Side chains and interface of a minibinder against an XdhC family protein

The target, an XdhC family protein from Methylobacteriaceae or possibly one domain of it: MREVRIRTASGLRGTPPVALGAWRGVSGRRYVVIVHDLAAAPMIEAPGAVVLGVRRQEDGIAVLLGAGHLGSVVECAAQAALDGATELHIHRLADTAVERDAMVRDLVDDGID

The starting binder, 63 residues long: HPPMTPAERKAALAFLKREKAQLRKIADNLTDDNWDQIIAQHSAILAEMGEEFRKLREELKRQ

Here is the predicted structure of the unmutated complex.
């Protein structure tokens, strides 16, 4: 898996930008995400989301540390913080638990080890 | 502090539904060749939607 791109929209006057990105799974499927700083976790409302724990390296490369969907965003963020994440990437388009499980496998399951 | 009112809850649910619909439009139209254009167009829309929601929440809390 890898991050495909991160782009922040030019903000409207007085409007903070929304950071969007995508991840490509081993299947080739793209998953659009909203990118947040880890510290924003208590302010995120994302029911039925897959939460990605991401470390943004100094060179700008994003490393996927893990993914979860069984807890709240705050609970997933607590695990991401323990794993060393700096960002949360939120995917809201997997509507069922089966789809969310499949996404997690596509992004973090390499079938080895 | 008072619990979230029905109006605040309704506004939050409406925003989350609109945000999801916008994200689905992005996902449905996104290709490797048009990534920059699609993201730029929709990121601005999402930012305005978020700001409108934040202002509405503040107004509803004052009521």
């Amino acid at each position: 898996m890898r991050e495909v791109r991160i782009r922040t929209a030019s903000g409207l006057r007085g409007t903070p930008p929304v950071a969007l990105g995508a991840w490509r799974g081993v299947s080739g499927r793209r998953y659009v995400v909203i990118v947040h700083d880890l510290a924003a976790a208590p302010m995120i409302e994302a029911p039925g989301a897959v939460v990605l724990g991401v470390r943004r390296q100094e060179d700008g490369i994003a490393v996927l540390l893990g993914a979860g969907h069984l807890g709240s965003v705050v609970e997933c963020a607590a695990q991401a913080a323990l794993d060393g994440a700096t960002e949360l990437h939120i995917h809201r388009l997997a509507d069922t638990a089966v789809e969310r499980d499949a996404m997690v496998r596509d992004l973090v399951d390499d079938g080895i080890d | 502090h008072p619990p979230m009112t029905p109006a605040e809850r309704k506004a939050a649910l409406a925003f989350l539904k609109r945000e999801k619909a916008q994200l689905r439009k992005i996902a449905d139209n996104l290709t490797d060749d048009n990534w920059d254009q699609i993201i730029a167009q929709h990121s601005a829309i999402l930012a305005e939607m978020g700001e409108e929601f934040r202002k509405l929440r503040e107004e509803l809390k004052r009521q």

The site centres on target strands bearing L20, R30, V32 and I34, with loops supplying V18, E45, R92, L93 and D95. The binder meets it with two helices and the loop between them. All structures and outcomes here are computed, so they forecast binding without measuring it. Each mutant is built on the best design so far and compared with it.

What does I26->K/F53->W/R57->H do? On the first helix, I26 packs against target V32. On the second, F53 grazes target E45 and R57 forms a salt bridge with it.

Prediction: The mutant scores far below the starting design, and the model cannot place it reliably. Putting a charge against a valine, enlarging a ring and removing a salt bridge could each contribute.

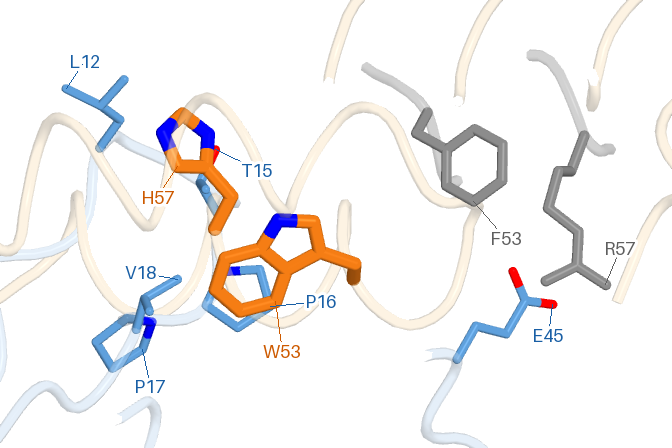
F53->W and R57->H, laid onto the earlier pose near target P17, V18 and E45, with old side chains gray, new ones orange and target residues blue. The close-ups each come from a single predicted structure, whose polar contacts are dashed; the text counts only contacts that most of the models share.

How does A27->N fare? This first-helix alanine only brushes target V32 and L93.

Prediction: The rank is about the same, and the starting design stays. The longer asparagine rests against both residues but forms no hydrogen bond, which may limit its value here.

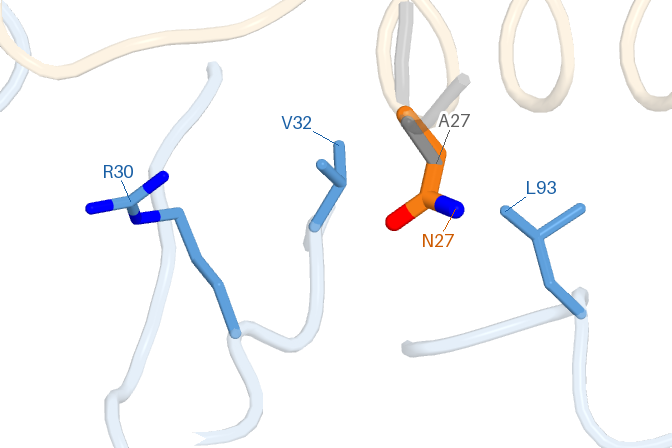
A27->N beside target R30, V32 and L93.

What about L30->Q/A47->S? Loop residue L30 lies against target R30 and makes a backbone hydrogen bond with it, while A47, on the second helix, skims target T15 through V18.

Prediction: The modelled interaction gets weaker. Q30 still contacts and hydrogen-bonds to target R30, and S47 bonds to the backbone of target P16 and V18, but binder L16 loses its hold on target R92. The new polar contacts may not repay the cost of taking these groups out of water.

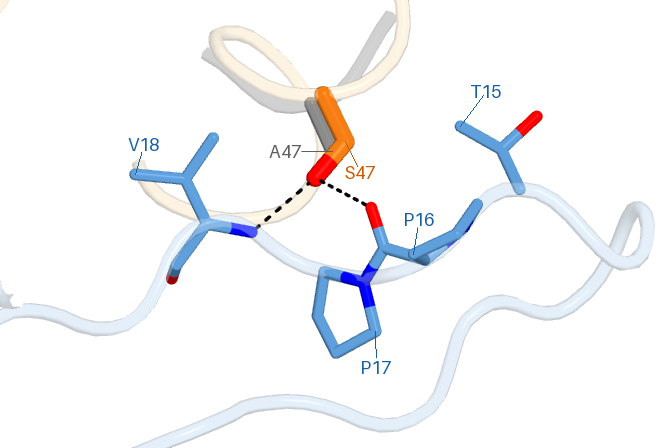
A47->S beside target T15, P16, P17 and V18.

What comes of A27->N/H42->G/L46->Y? A27 lightly touches target V32 and L93. In the second helix, H42 has no lasting contact and L46 sits on target V18 and L20.

Prediction: This mutant ranks higher, and all three replacements are carried forward. N27 now hydrogen-bonds to the backbone of target R30 and V32, G42 grazes target L20, and Y46 adds target I34 to the leucine's contacts. Since N27 alone changed little, a plausible reading is that the larger ring covers more hydrophobic surface and the binder settles differently.

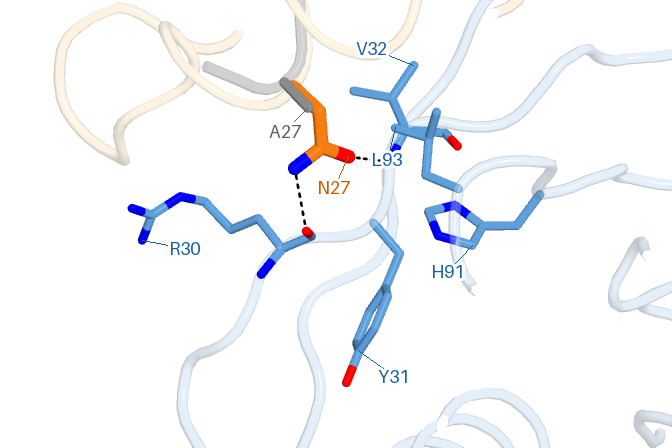
A27->N among target R30, Y31, V32 and L93.

How does the first helix take F15->Y/E19->L/I26->V? F15 has no steady partner, E19 lies on target I34 and pairs with target R92, and I26 touches target V32.

Prediction: By the model, this mutant is far less likely to bind, and no dependable pose emerges. Leucine cannot balance the arginine's charge, making the loss of E19 a suspect, though the three replacements are not separated.

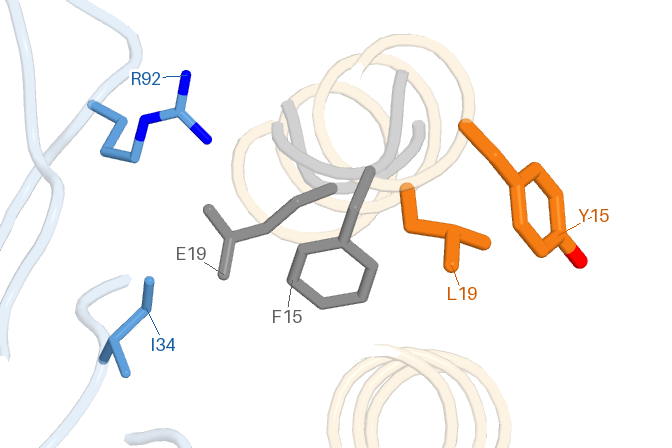
E19->L and F15->Y, laid onto the earlier pose near target I34 and R92.

Does K61->A matter? This lysine ends the second helix without a steady target contact.

Prediction: The score is essentially unchanged, and the replacement is not kept. Alanine also stays clear of the target, although binder L16 gains contacts with target P47 and R92.

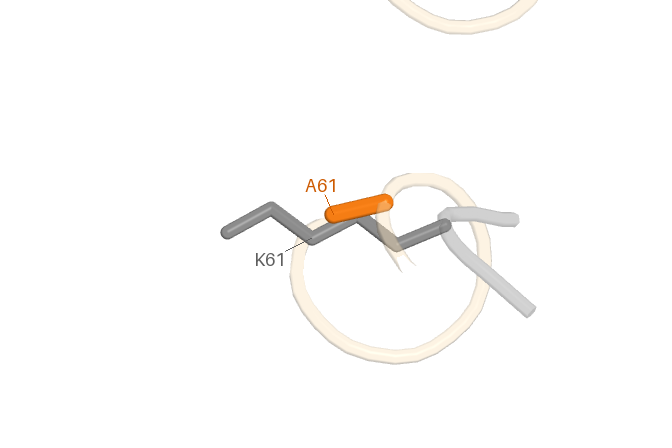
K61->A, with no target residue close enough to draw.

What does A47->S do by itself? The second-helix alanine now just reaches target P17.

Prediction: It ranks level with the best design so far and is left behind. The serine hydrogen-bonds to the backbone of target V18, perhaps merely replacing a bond to water. This hints that L30->Q caused the earlier drop, although the surrounding design has changed.

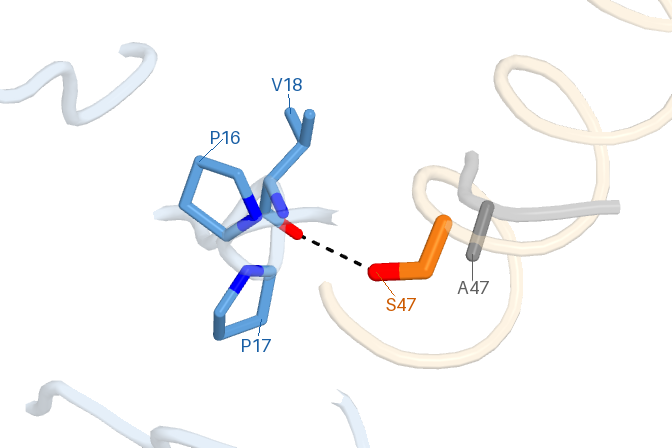
A47->S near target P16, P17 and V18.

What happens with E19->H/R24->Y? Both sit on the first helix: E19 contacts target I34 and R92, while binder R24 lies on target L93 and forms a salt bridge with target D95.

Prediction: The mutant is expected to be a much weaker binder, with no trustworthy pose. Neither ring can reproduce the charge pairing it replaces, which suggests that the target's R92 to D95 loop needs oppositely charged partners.

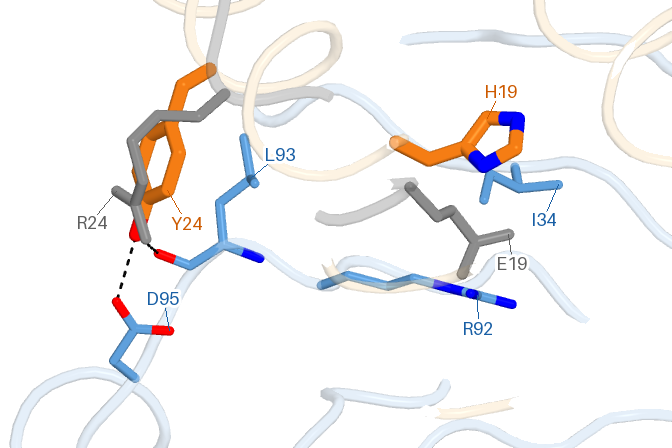
R24->Y and E19->H near target I34, R92, L93 and D95.

And L16->R/I26->V/N27->A, all on the first helix? L16 touches target E45 and has a backbone hydrogen bond with target R92. I26 and N27 both contact target V32, and N27 also touches target L93 and bonds to the target backbone.

Prediction: The modelled interaction holds about steady, and nothing is kept. R16 bonds to the backbone of target E45 but approaches the like charge of target R92. V26 and A27 still touch target V32. Gains and losses may cancel, but the N27 hydrogen bonds appear dispensable in this combination.

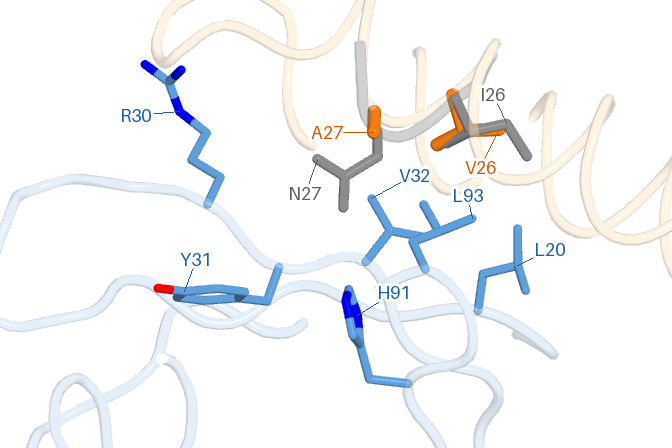
N27->A and I26->V near target R30, V32 and L93.

What is the effect of L16->P? This first-helix leucine contacts target E45 and R92.

Prediction: The mutant scores below the best design so far. Proline makes no steady target contact, and because it lacks a backbone amide hydrogen, it probably disturbs the helix too.

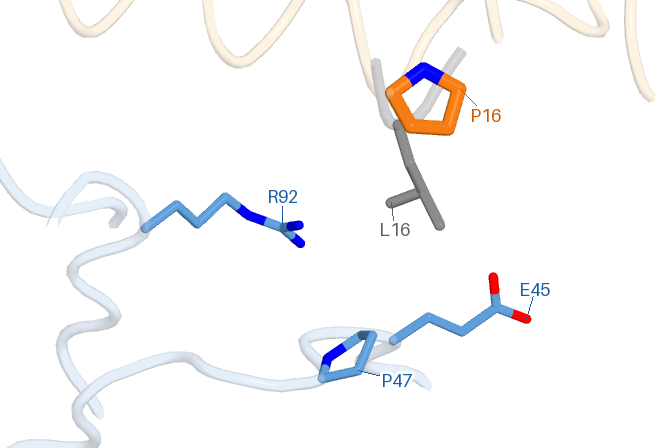
L16->P near target E45, P47 and R92.

What follows from L13->R/Q22->F? Neither first-helix residue has a lasting contact with the target.

Prediction: The mutant is more likely to bind, by the model, and both replacements stay. R13 remains off the target and F22 only grazes target L20. The ring may extend the hydrophobic face, but the contacts do little to explain the gain.

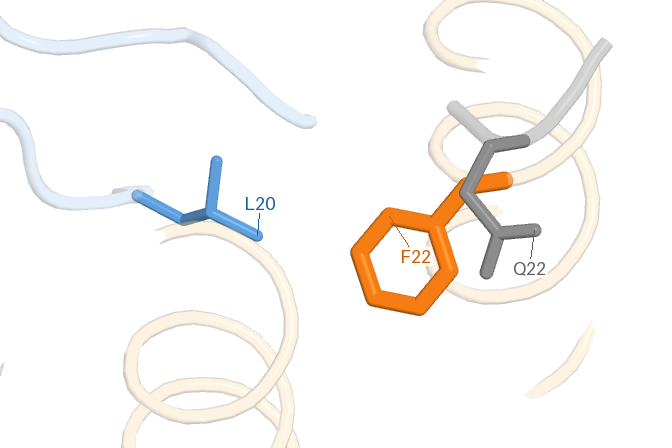
Q22->F beside target L20.

How does L23->F/R24->F/E58->L compare? On the first helix, L23 nestles against target L20, I34 and L93, and binder R24 contacts target L93 and D95. E58, on the second, has no steady partner.

Prediction: It ranks far lower. F23 keeps the leucine's partners and L58 stays off the target, while F24 retains target L93 but loses the salt bridge to target D95. That loss, or crowding by the ring at 23, could account for the fall.

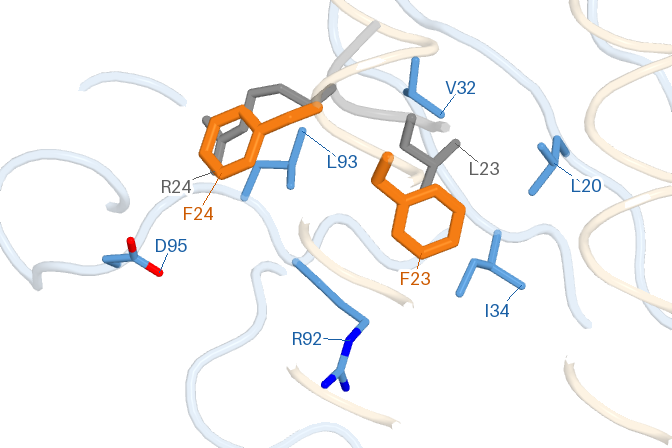
L23->F and R24->F among target L20, I34, L93 and D95.

What does A12->K bring? The alanine sits early in the first helix, with no steady target contact.

Prediction: The modelled interaction gets stronger, and K12 is carried forward. Its long side chain reaches target E45. A positive charge near that glutamate probably helps, although the contact is packing rather than a salt bridge.

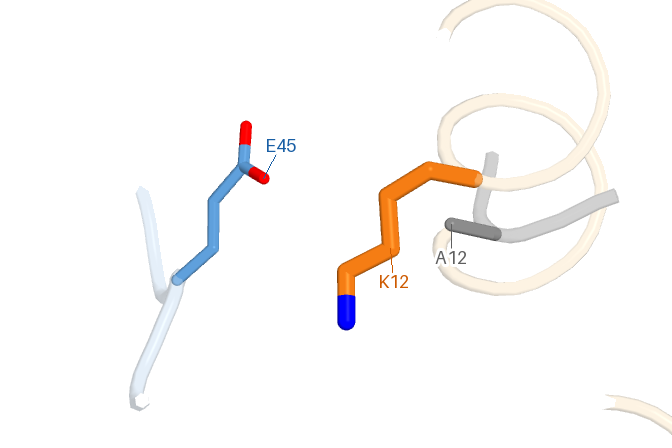
A12->K beside target E45.

What if G42->H/Y46->L restores two starting residues in the second helix? G42 brushes target L20, and Y46 covers target A19, L20 and I34.

Prediction: This mutant scores far below the best design so far. H42 still only brushes target L20, L46 trades target A19 for V18, and binder L23 loses target L20. The tyrosine, perhaps helped by the room glycine leaves, seems to give a better fit.

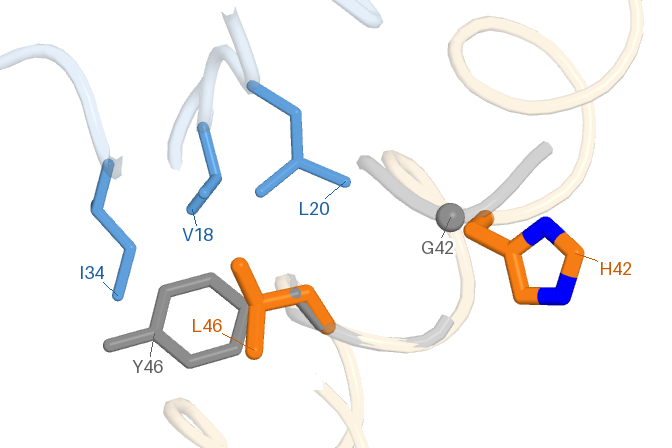
Y46->L and G42->H, with the old binder laid onto the new pose, near target V18, L20 and I34.

Where does R24->E/L30->Y/D36->R land? Binder R24, on the first helix, pairs with target D95, and loop residue L30 holds target R30. D36, on the second helix, now has no steady contact.

Prediction: It is expected to be a weaker binder. E24 still touches target L93 but loses the salt bridge, and R36 finds no partner. Y30 packs against target R30 and V32 without the backbone hydrogen bond, and N27 loses both its bonds. Charge reversal near target D95 and a bulky loop residue are both plausible causes.

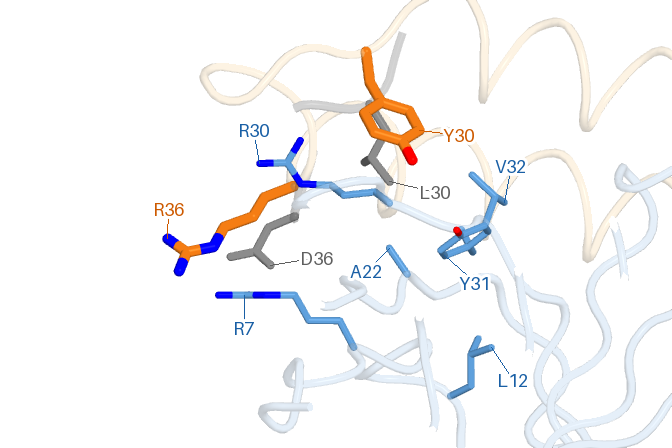
L30->Y and D36->R near target R7, R30 and V32.

What results from H1->Q/L23->H/R24->K? H1, at the binder's tip, grazes target M43. In the first helix, L23 touches target L20, I34, R92 and L93, and binder R24 pairs with target D95.

Prediction: The mutant ranks lower. Q1 has no steady contact. H23 leaves target L20 and I34, shifting toward target H91 and bonding to the backbone of target V32. K24 keeps the charge but not the salt bridge, suggesting that arginine's reach matters, although the polar ring at 23 may also be costly.

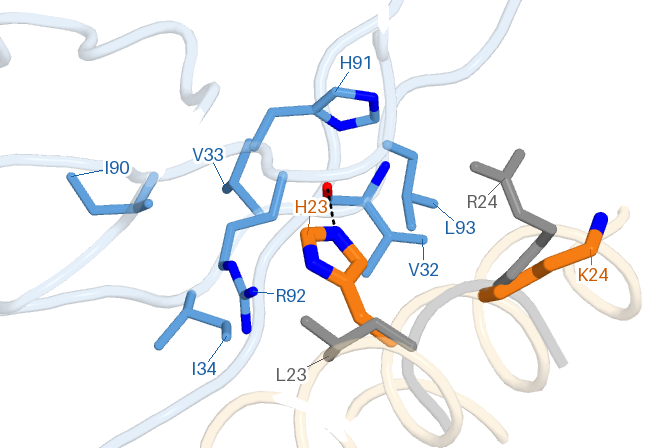
L23->H and R24->K near target V32, I34, H91, R92 and L93.

How about L16->F/N27->Q on the first helix? L16 packs against target E45 and R92, with a backbone hydrogen bond to the latter, and N27 bonds to the backbone of target R30 and V32.

Prediction: By the model, binding becomes less likely. F16 keeps its packing without the hydrogen bond, and Q27 bonds only to target V32. Binder K20 and L23 lose packing on target R92, so the larger side chains may nudge the helix out of position.

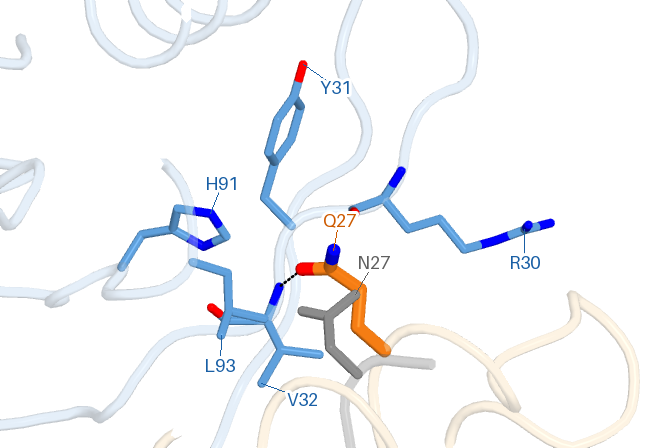
N27->Q among target R30, V32 and L93.

What does H1->Y/Y46->L change? Terminal H1 skims target M43, while Y46, in the second helix, spans target A19, L20 and I34.

Prediction: The modelled interaction gets much weaker. Y1 has no lasting contact, and L46 reaches only target V18 and L20. Both mutants that restore this leucine fall steeply, which points to loss of the tyrosine.

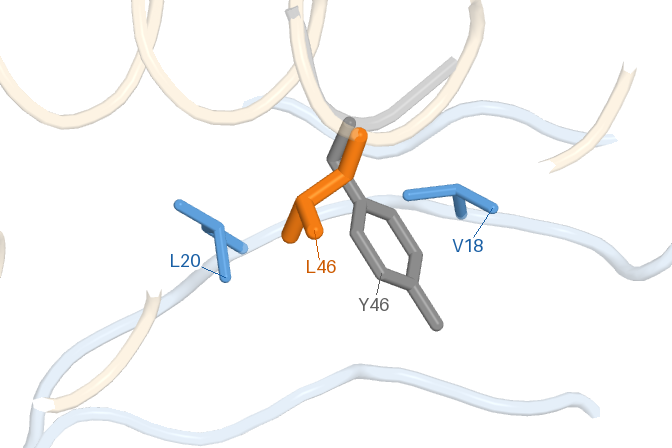
Y46->L, with the old binder laid onto the new pose, beside target V18 and L20.

What does Y46->I do alone? The second-helix tyrosine lies across target A19, L20 and I34.

Prediction: The mutant scores below the best design so far. Isoleucine touches target V18 and L20 but misses A19 and I34, and binder N27 loses its bond to target R30. This single replacement shows that position 46 matters, probably because a broad ring fills the patch better than a short branched chain.

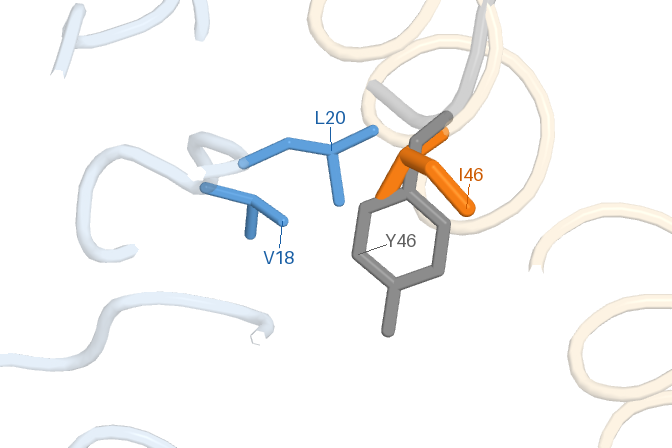
Y46->I, with the old binder laid onto the new pose, beside target V18 and L20.

The best design overall carries A12->K/L13->R/Q22->F/A27->N/H42->G/L46->Y. It ranks far higher than the start, and its interface is predicted with confidence.

Its sequence: HPPMTPAERKAKRAFLKREKAFLRKINDNLTDDNWDQIIAQGSAIYAEMGEEFRKLREELKRQ

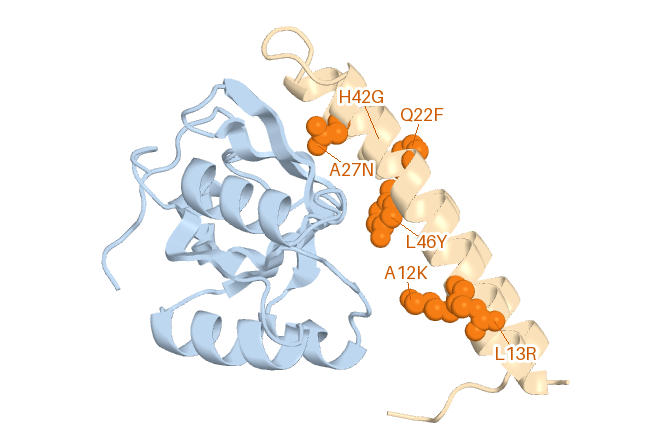
The whole final complex, with the target pale blue, the binder pale orange and side chains that differ from the start as orange spheres.

What does this target want from a binder? The predictions favor a hydrophobic centre: tyrosine at binder position 46 over target A19, L20 and I34, leucine at 23 between target L20, I34 and L93, and a nonpolar residue at 26 against target V32. Around it they favor complementary charges, with binder K12 near target E45, E19 facing target R92, and R24 facing target D95. Only positions 12 and 46 among these are tested singly.

Binder L16, N27 and L30 supply hydrogen bonds involving the backbone, though arginine at 16 with alanine at 27 is tolerated. Binder K20, D32, W35, I39 and S43 complete the interface but are never varied, and R13, F22 and G42 come only from combined replacements.

The predictions weigh against proline at 16, leucine or isoleucine at 46, and combinations that remove E19 or R24 or replace L23 or L30. Extra contacts alone, such as the serine hydrogen bond at 47, are not enough to raise predicted binding.